Side-chain replacements in a minibinder against a bacterial dehydratase domain

The target is a bacterial FAS1-like dehydratase domain-containing protein. Its site combines a helical surface, the edge of a β-sheet and nearby loops.

Target sequence: MYFEELKTGQSFALAGVTITEEQVRSFAEQYDPLRLHLDEEYAKTTRFGAIIAPGVMSFMLLWKQFLKWDVFGEQTVAGKSTKIEWFAPVFVGDVLSGEARITDTRVHNAYNGIVEVTVDIYNQKGGHVIRDVTETVVARRKE

Starting binder, 82 residues: DDDDDDSYMKVTFDVDVDGNDVDINVKVRVSANNAKGSGDDDMFAALIAASPFFDIYRADGYHVVVTINFFYDDDDFADFDD

Predicted complex (target, then binder):
């Protein structure tokens, strides 16, 4: 979609993703090698009581569900900003789902607009896990 | 001479702790050659770079917010830096 087709209030359901032990181990070994993610005996002693998924991994998996909608398509120009807030831990076996909503649109110039997408991610118990607010620069329709 | 001079992504971090709140501010400076075609790759790279800092503070019981702002050196993209 071009910028002009994107309206505040449009929403996109994010299909459920199951968090697996292999996903957690693979991501953590490469990018976030903390005992919180890799050492079950250590994780039992923490405030979480079990291994938790890296916060970034959980967000990336659900953002990929938003990308499947291909909302901006080829009209994606650049990222402008991202703000992510984590409210709850994610454990192996959790099922994460969510919703992406267009929460603001504004004209930047003759060629570009800025679109704000708010993503809310929930676990299988309805607990709110993540809020993301991302601003993307999207091409305007010429005409 | 090198692709490094014409094509780069530079990431800097600023951590602000106030009570139980931790704000991790990430500034990403991107060359024009890297900006084309993928805001998502730049976002993921920046998030991955901050990932250990975020999870360390969460383990200690802090409420963590990560904010990433992208800055571009190219005239085509520089206007986004309100």
């Amino acid at each position: 979609m071009y910028f002009e087709e994107l309206k505040t209030g449009q929403s996109f359901a994010l299909a459920g993703v199951t968090i697996t032990e292999e996903q957690v181990r693979s991501f953590a070994e490469q990018y976030d090698p903390l005992r919180l993610h890799l050492d079950e005996e250590y994780a039992k002693t923490t405030r979480f009581g079990a291994i938790i998924a890296p916060g970034v991994m959980s967000f990336m998996l659900l953002w990929k569900q938003f990308l499947k909608w291909d909302v901006f398509g080829e009209q994606t120009v650049a990222g402008k900003s991202t703000k992510i807030e984590w409210f709850a831990p994610v454990f192996v076996g959790d099922v994460l789902s969510g919703e992406a909503r267009i929460t603001d649109t504004r004209v930047h110039n003759a060629y570009n607009g800025i679109v704000e997408v708010t993503v809310d991610i929930y676990n299988q118990k309805g607990g709110h896990v993540i809020r993301d607010v991302t601003e993307t620069v999207v091409a305007r329709r010429k005409e | 001479d090198d692709d490094d001079d014409d094509s780069y992504m530079k990431v800097t971090f600023d951590v602000d702790v106030d009570g139980n709140d931790v704000d991790i501010n990430v500034k990403v400076r991107v060359s024009a050659n890297n900006a084309k075609g993928s805001g998502d790759d730049d976002m993921f790279a920046a998030l991955i770079a901050a990932s250990p800092f975020f999870d360390i503070y969460r383990a200690d019981g802090y409420h963590v917010v990560v904010t990433i702002n992208f800055f571009y050196d190219d005239d085509d993209f520089a206007d986004f830096d309100d």

The binder sets its first helix against the site and runs its third strand alongside target Lys80 to Trp86. All structures and outcomes here are predictions, with no affinity measurements behind them. Each step makes replacements in the reference, the best binder so far, and is compared with it.

Step 1. Aspartate 82 to glutamate lengthens the binder's last residue, which has no lasting contact with the target. The ranking is essentially unchanged, and the starting design remains the reference. Glu82 also stays free, so the extra length probably has nothing to act on.

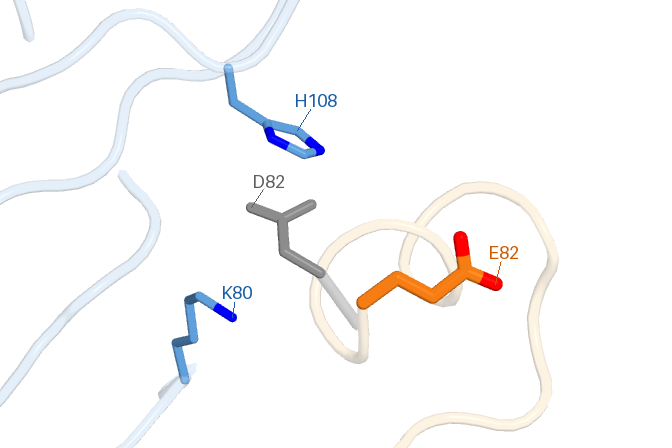
Aspartate 82 to glutamate with target Lys80 and His108, showing the old side chain in gray, the new one in orange and target residues in blue. Here and below, any dashes link polar atoms that lie close in one sampled model; some don't hold up in repeat predictions, and the text doesn't count them.

Step 2. Serine 51 to glycine accompanies arginine 58 to glutamate, both in the helix. Ser51 hydrogen-bonds to target Asp32 and touches Val56, while Arg58 lies against target Trp86. The pair ranks worse and is dropped. Gly51 only grazes its partners, and Glu58 trades Trp86 for target Arg47 and Phe48. The lost serine bond and glycine's weak helix propensity may both matter, but neither replacement is isolated.

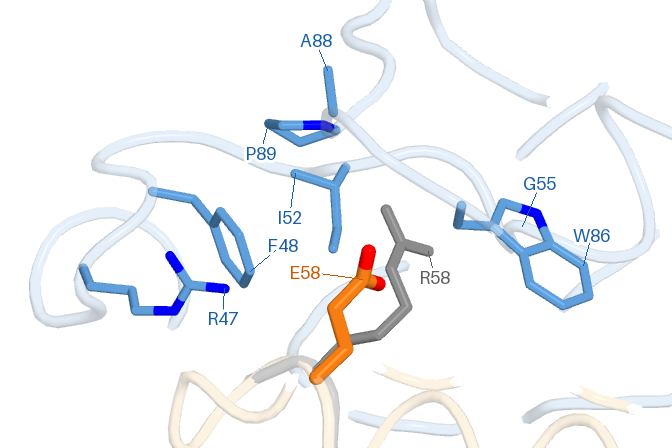
Arginine 58 to glutamate, with target residues including Arg47, Phe48 and Trp86.

Step 3. Isoleucine 48 to aspartate is combined with phenylalanine 54 to tyrosine. Ile48 rests against target Phe27, Tyr31 and Met60, and Phe54 against target Trp86. Predicted affinity is lower, so the reference stands. Tyr54 keeps Trp86 and adds a hydrogen bond to the target Val56 backbone, but Asp48 retains only Tyr31. Placing a charge on a hydrophobic patch is a plausible cause, though the tyrosine may contribute.

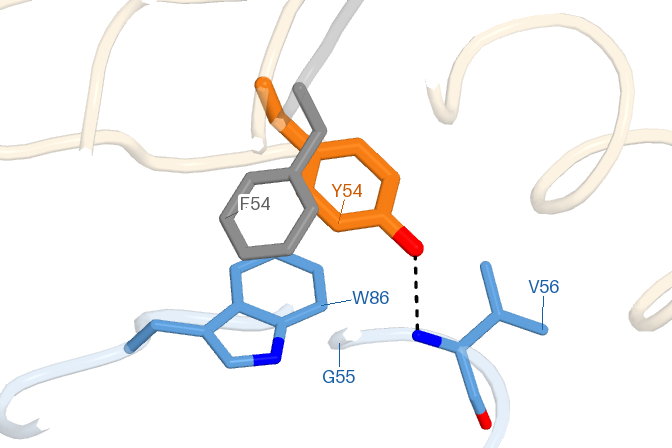
Phenylalanine 54 to tyrosine, with target Gly55, Val56 and Trp86.

Step 4. Valine 64 to glutamine alters a strand residue that only brushes target Ile84, Glu85 and Trp86. The variant ranks far lower and is discarded. Gln64 gains a backbone hydrogen bond with Trp86, while binder Met43 loses target Phe59 and binder Leu47 loses target Val56. Valine may help hold the binder's strand and helix in position.

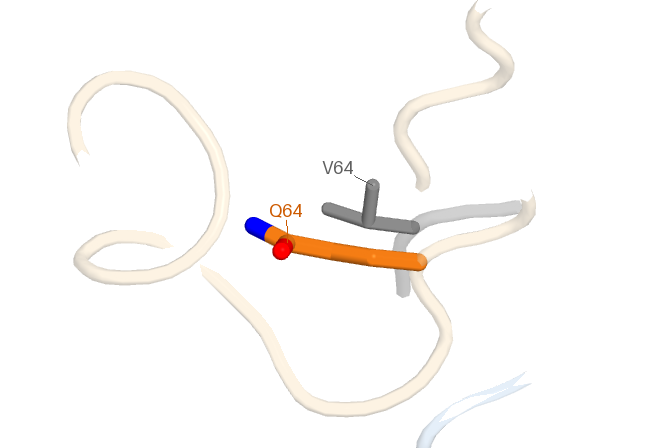
Valine 64 to glutamine, with no target residue near enough to draw.

Step 5. Arginine 58 to leucine changes the helix residue lying against target Trp86. This is predicted to be harmless but brings no gain, and it is not kept. Leu58 preserves the contact, suggesting that a positive charge is not essential here.

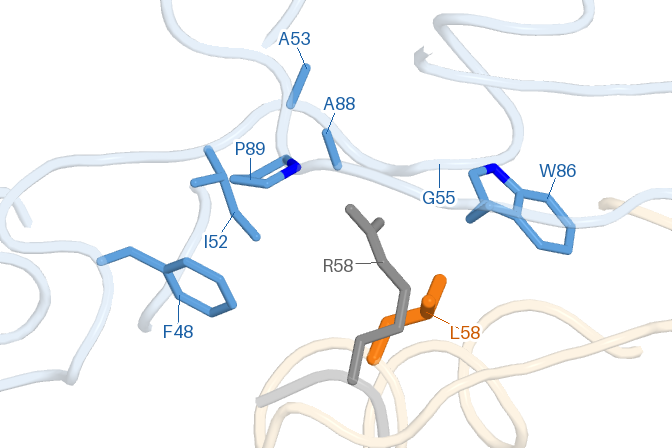
Arginine 58 to leucine, with target residues including Phe48, Trp86 and Pro89.

Step 6. Serine 51 to tyrosine comes with valine 64 to tryptophan. The serine bonds to target Asp32, and the valine skims the target strand near Trp86. Predicted affinity is much lower, and the reference is retained. Tyr51 hydrogen-bonds to target Asp32 and His37, and Trp64 meets Trp86, but binder Pro52 and Asp55 lose close contact with Asp32 and His37, respectively. Either large ring could be displacing its neighbors.

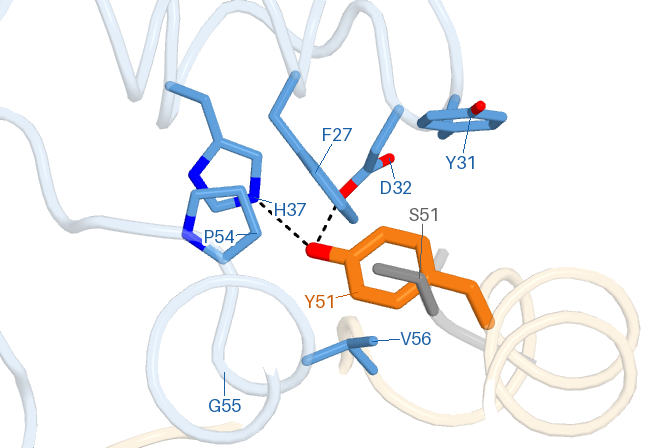
Serine 51 to tyrosine, with target residues including Asp32, His37 and Val56.

Step 7. Aspartate 40 to leucine and aspartate 55 to alanine remove two charges from the helix. Asp40 hydrogen-bonds to target Trp63 and touches Leu67. Asp55 bonds to target His37 and the Gly55 backbone, close to the like charge of Asp32. The variant ranks much worse and is set aside. Leu40 touches target Trp63 and Ala55 touches target Leu34, without the former bonds. Those losses apparently outweigh any relief of repulsion, in unknown shares.

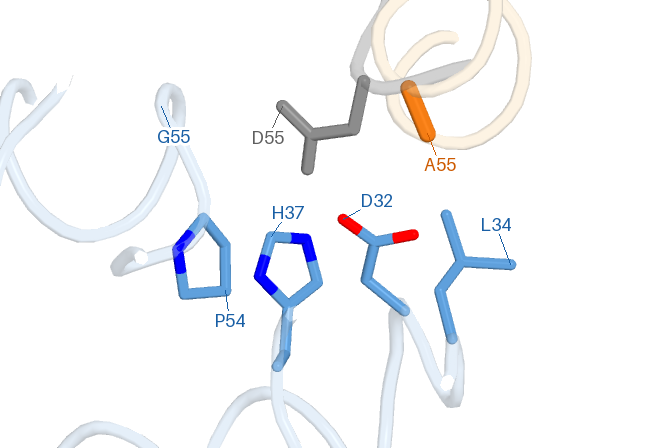
Aspartate 55 to alanine, with target residues including Asp32, Leu34, His37 and Gly55.

Step 8. Valine 11 to proline affects a binder loop position that makes no persistent target contact. The replacement is predicted to be helpful, and this design becomes the reference. Pro11 also stays clear of the target, so contacts do not explain the gain. Proline restricts the backbone and might steady the loop.

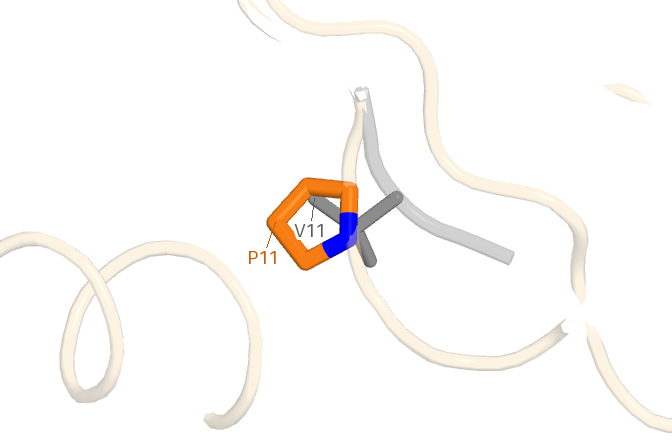
Valine 11 to proline, with no target residue within drawing range.

Step 9. Serine 51 to tyrosine is paired with isoleucine 68 to glutamine. Ser51 bonds to target Asp32, while Ile68 touches target Thr82 and pairs with its backbone. The design ranks far lower and is dropped. Its position on the target is too uncertain for contacts to be read. Tyr51 is shared with step 6, making crowding a reasonable suspicion, although it is never tested alone.

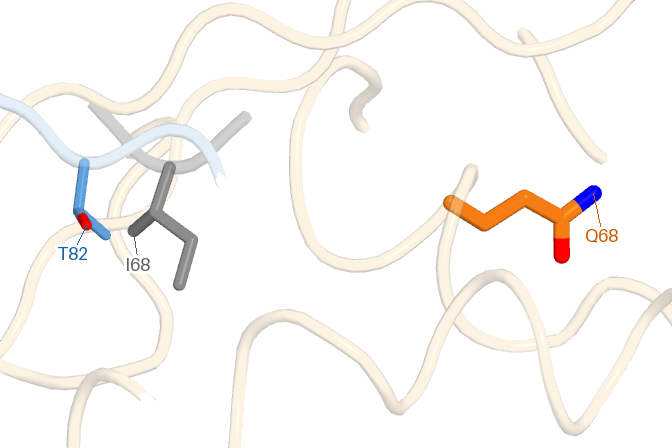
Isoleucine 68 to glutamine beside target Thr82, with the variant overlaid on the earlier design's pose.

Step 10. Phenylalanine 54 to lysine swaps out the ring touching target Val56 and Trp86. This is predicted to be very harmful, and the reference stays. Lys54 reaches target Gly55 and Trp86 but loses Val56, and binder Asp55 loses its bond to the Gly55 backbone. A charged group probably fits poorly in these nonpolar surroundings.

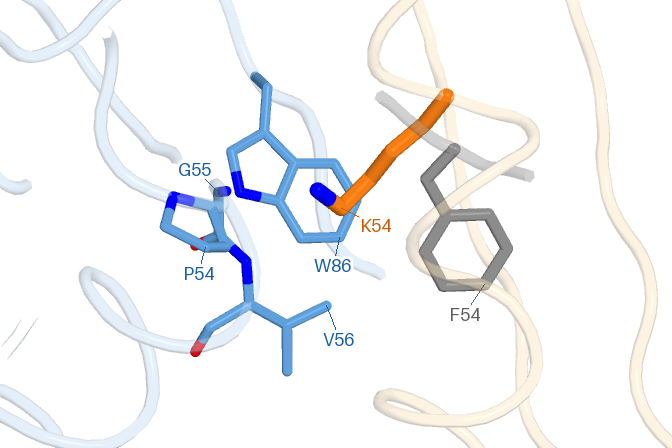
Phenylalanine 54 to lysine, with target Pro54, Gly55, Val56 and Trp86.

Step 11. Valine 66 to glutamine changes a strand residue that pairs with the target Ile84 backbone and touches Trp86. It ranks worse and is not adopted. Gln66 keeps both interactions, so the contact pattern explains little. A longer, polar side chain may suit the space less well than compact valine.

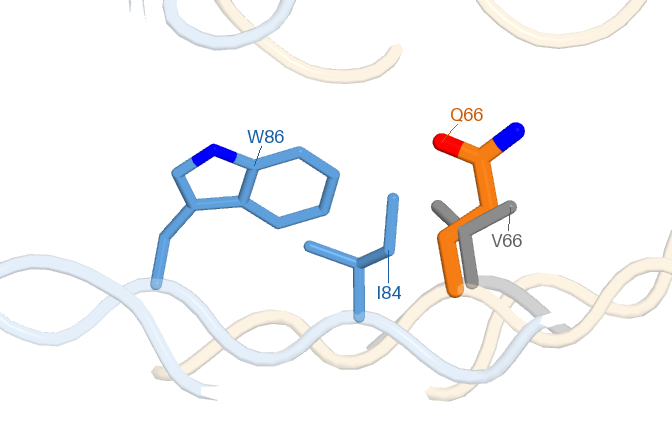
Valine 66 to glutamine, with target Ile84 and Trp86.

Step 12. Aspartate 55 to alanine is joined by aspartate 60 to serine. Asp55 bonds to target His37 and Gly55, whereas Asp60 only skirts target Arg47. Predicted affinity is lower, leaving the reference in place. Ala55 loses the hydrogen bonds, and Ser60 remains peripheral. Together with step 7, this points toward a role for Asp55 without isolating it.

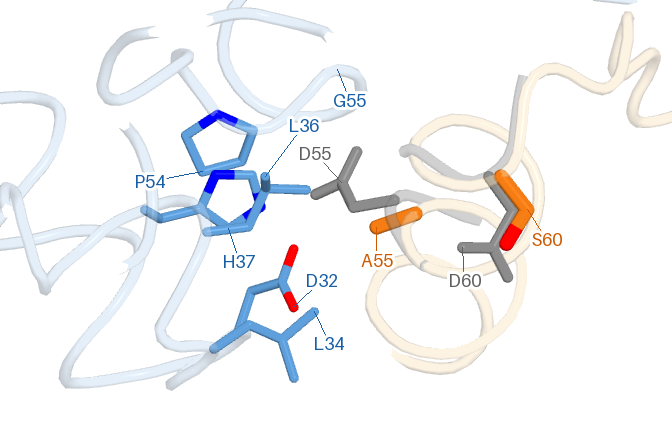
Aspartate 55 to alanine and aspartate 60 to serine, with target residues including Asp32, Leu34, Leu36 and His37.

Step 13. Arginine 58 to methionine again changes the side chain resting on target Trp86. The variant ranks lower and is discarded. Met58 keeps that contact, although binder Val64 loses its own with Trp86. Since leucine is tolerated in the earlier reference, shape may matter more than charge.

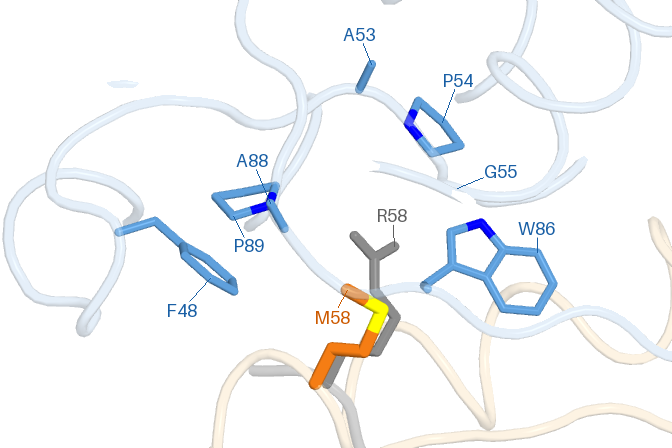
Arginine 58 to methionine, with target residues including Phe48, Trp86 and Pro89.

Step 14. Valine 65 to threonine and phenylalanine 70 to methionine both fall in the pairing strand. Val65 touches target Lys83 and Glu85, while Phe70 touches target Gly79 and Lys80 and pairs with the Lys80 backbone. The combination ranks better and becomes the reference. Both new residues keep these contacts. Binder Gly39 and Asp40 now bond to the target Gly79 backbone, as Asp40 leaves target Trp63 and Leu67 and binder Met43 leaves target Phe59. Threonine may suit its charged neighbors, and flexible methionine may let the helix approach Gly79, but their effects cannot be separated.

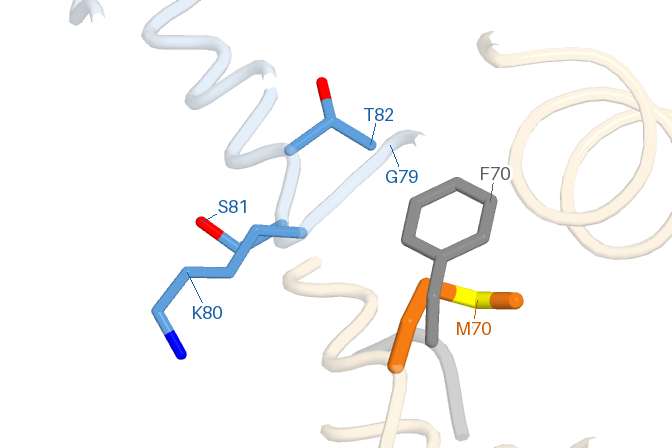
Phenylalanine 70 to methionine, with target Gly79, Lys80, Ser81 and Thr82.

Step 15. Serine 31 to lysine is made with aspartate 40 to threonine. Ser31 lies in a loop without a regular target partner, and Asp40 bonds to the target Gly79 backbone. Predicted affinity is about the same, and neither is carried forward. Lys31 remains free, and Thr40 makes only glancing contact with target Trp63, Gly79 and Thr136. The Asp40 bond therefore seems dispensable here.

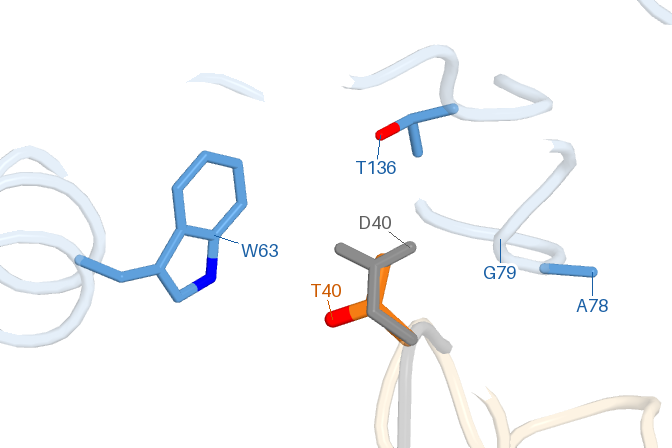
Aspartate 40 to threonine, with target Trp63, Ala78, Gly79 and Thr136.

Step 16. Phenylalanine 54 to leucine accompanies valine 66 to isoleucine. Phe54 now touches target Val56, while Val66 pairs with target Ile84 and touches Trp86. The pair is predicted to be harmless, with no gain, so the reference holds. Leu54 contacts target Gly55 and Trp86, and Ile66 keeps valine's interactions. Position 54 appears not to require an aromatic ring in this setting.

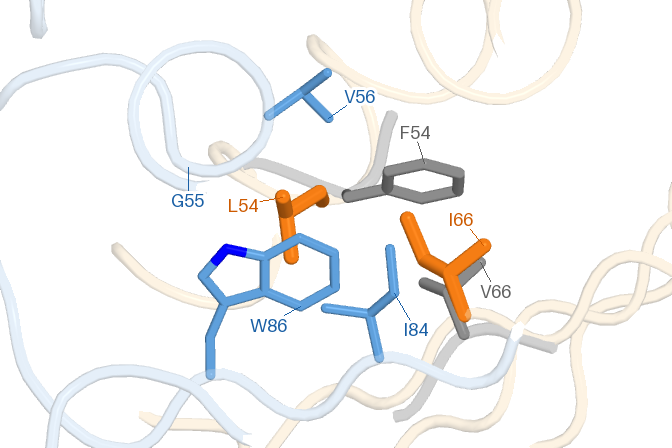
Valine 66 to isoleucine and phenylalanine 54 to leucine, with target Gly55, Val56, Ile84 and Trp86.

Step 17. Valine 66 to isoleucine is made alone, at the position contacting target Ile84 and Trp86. It ranks worse and is dropped. Ile66 keeps those partners, but binder Val64 loses both its backbone bond and its close contact with Trp86. The added bulk may crowd this corner, which the smaller Leu54 could relieve in step 16.

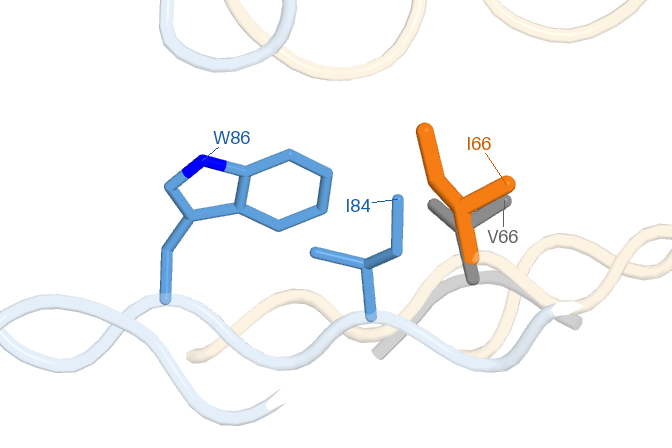
Valine 66 to isoleucine, with target Ile84 and Trp86.

Step 18. Aspartate 82 to asparagine neutralizes the binder's last side chain, which has no settled target contact. The ranking holds level, and the reference is unchanged. Asn82 is equally unengaged, consistent with a terminus that contributes little.

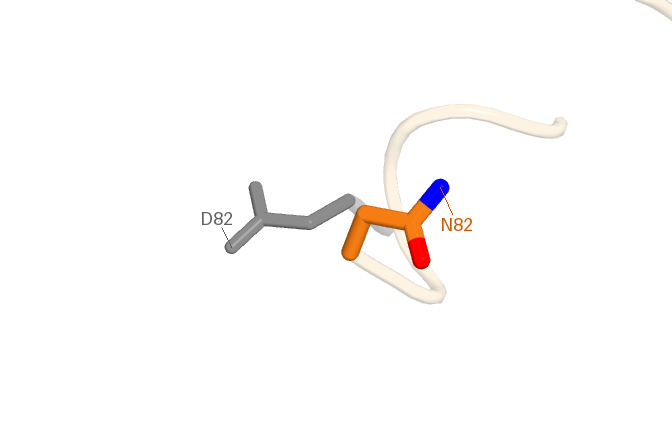
Aspartate 82 to asparagine, with no target residue close enough to show.

The best design overall comes from step 14 and carries valine 11 to proline, valine 65 to threonine and phenylalanine 70 to methionine. It ranks higher than the start, and its interface is predicted with confidence.

Final binder: DDDDDDSYMKPTFDVDVDGNDVDINVKVRVSANNAKGSGDDDMFAALIAASPFFDIYRADGYHVTVTINMFYDDDDFADFDD

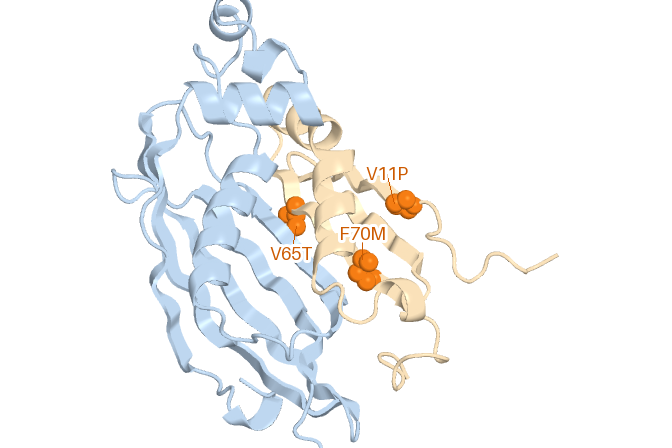
The final complex, with the target in pale blue, the binder in pale orange and side chains differing from the start as orange spheres.

The predictions favor a binder that pairs a strand with the target's sheet edge and lays a helix beside it. Binder residues 64, 66, 68 and 70 make backbone bonds to target Trp86, Ile84, Thr82 and Lys80. Valine is preferred at 64 and 66, and Thr65 and Met70 are favored as a pair. Away from the interface, proline helps at 11.

On the helix, the favored design uses hydrophobic Met43, Phe44, Leu47 and Ile48 to cover a surface that includes target Phe27, Tyr31, Val56, Phe59 and Trp63, although only Ile48 is varied. Position 54 suits phenylalanine, or leucine alongside Ile66, and position 58 accepts arginine or leucine against target Trp86. Small, polar Ser51 and acidic Asp55 supply hydrogen bonds to target Asp32 and His37, and every variant that replaces either ranks lower.

The predictions argue against lysine at 54, glutamine at 64 or 66, methionine at 58, and isoleucine at 66 on its own. On the weaker evidence of paired replacements, they also discourage a charge at 48 and large rings at 51 or 64.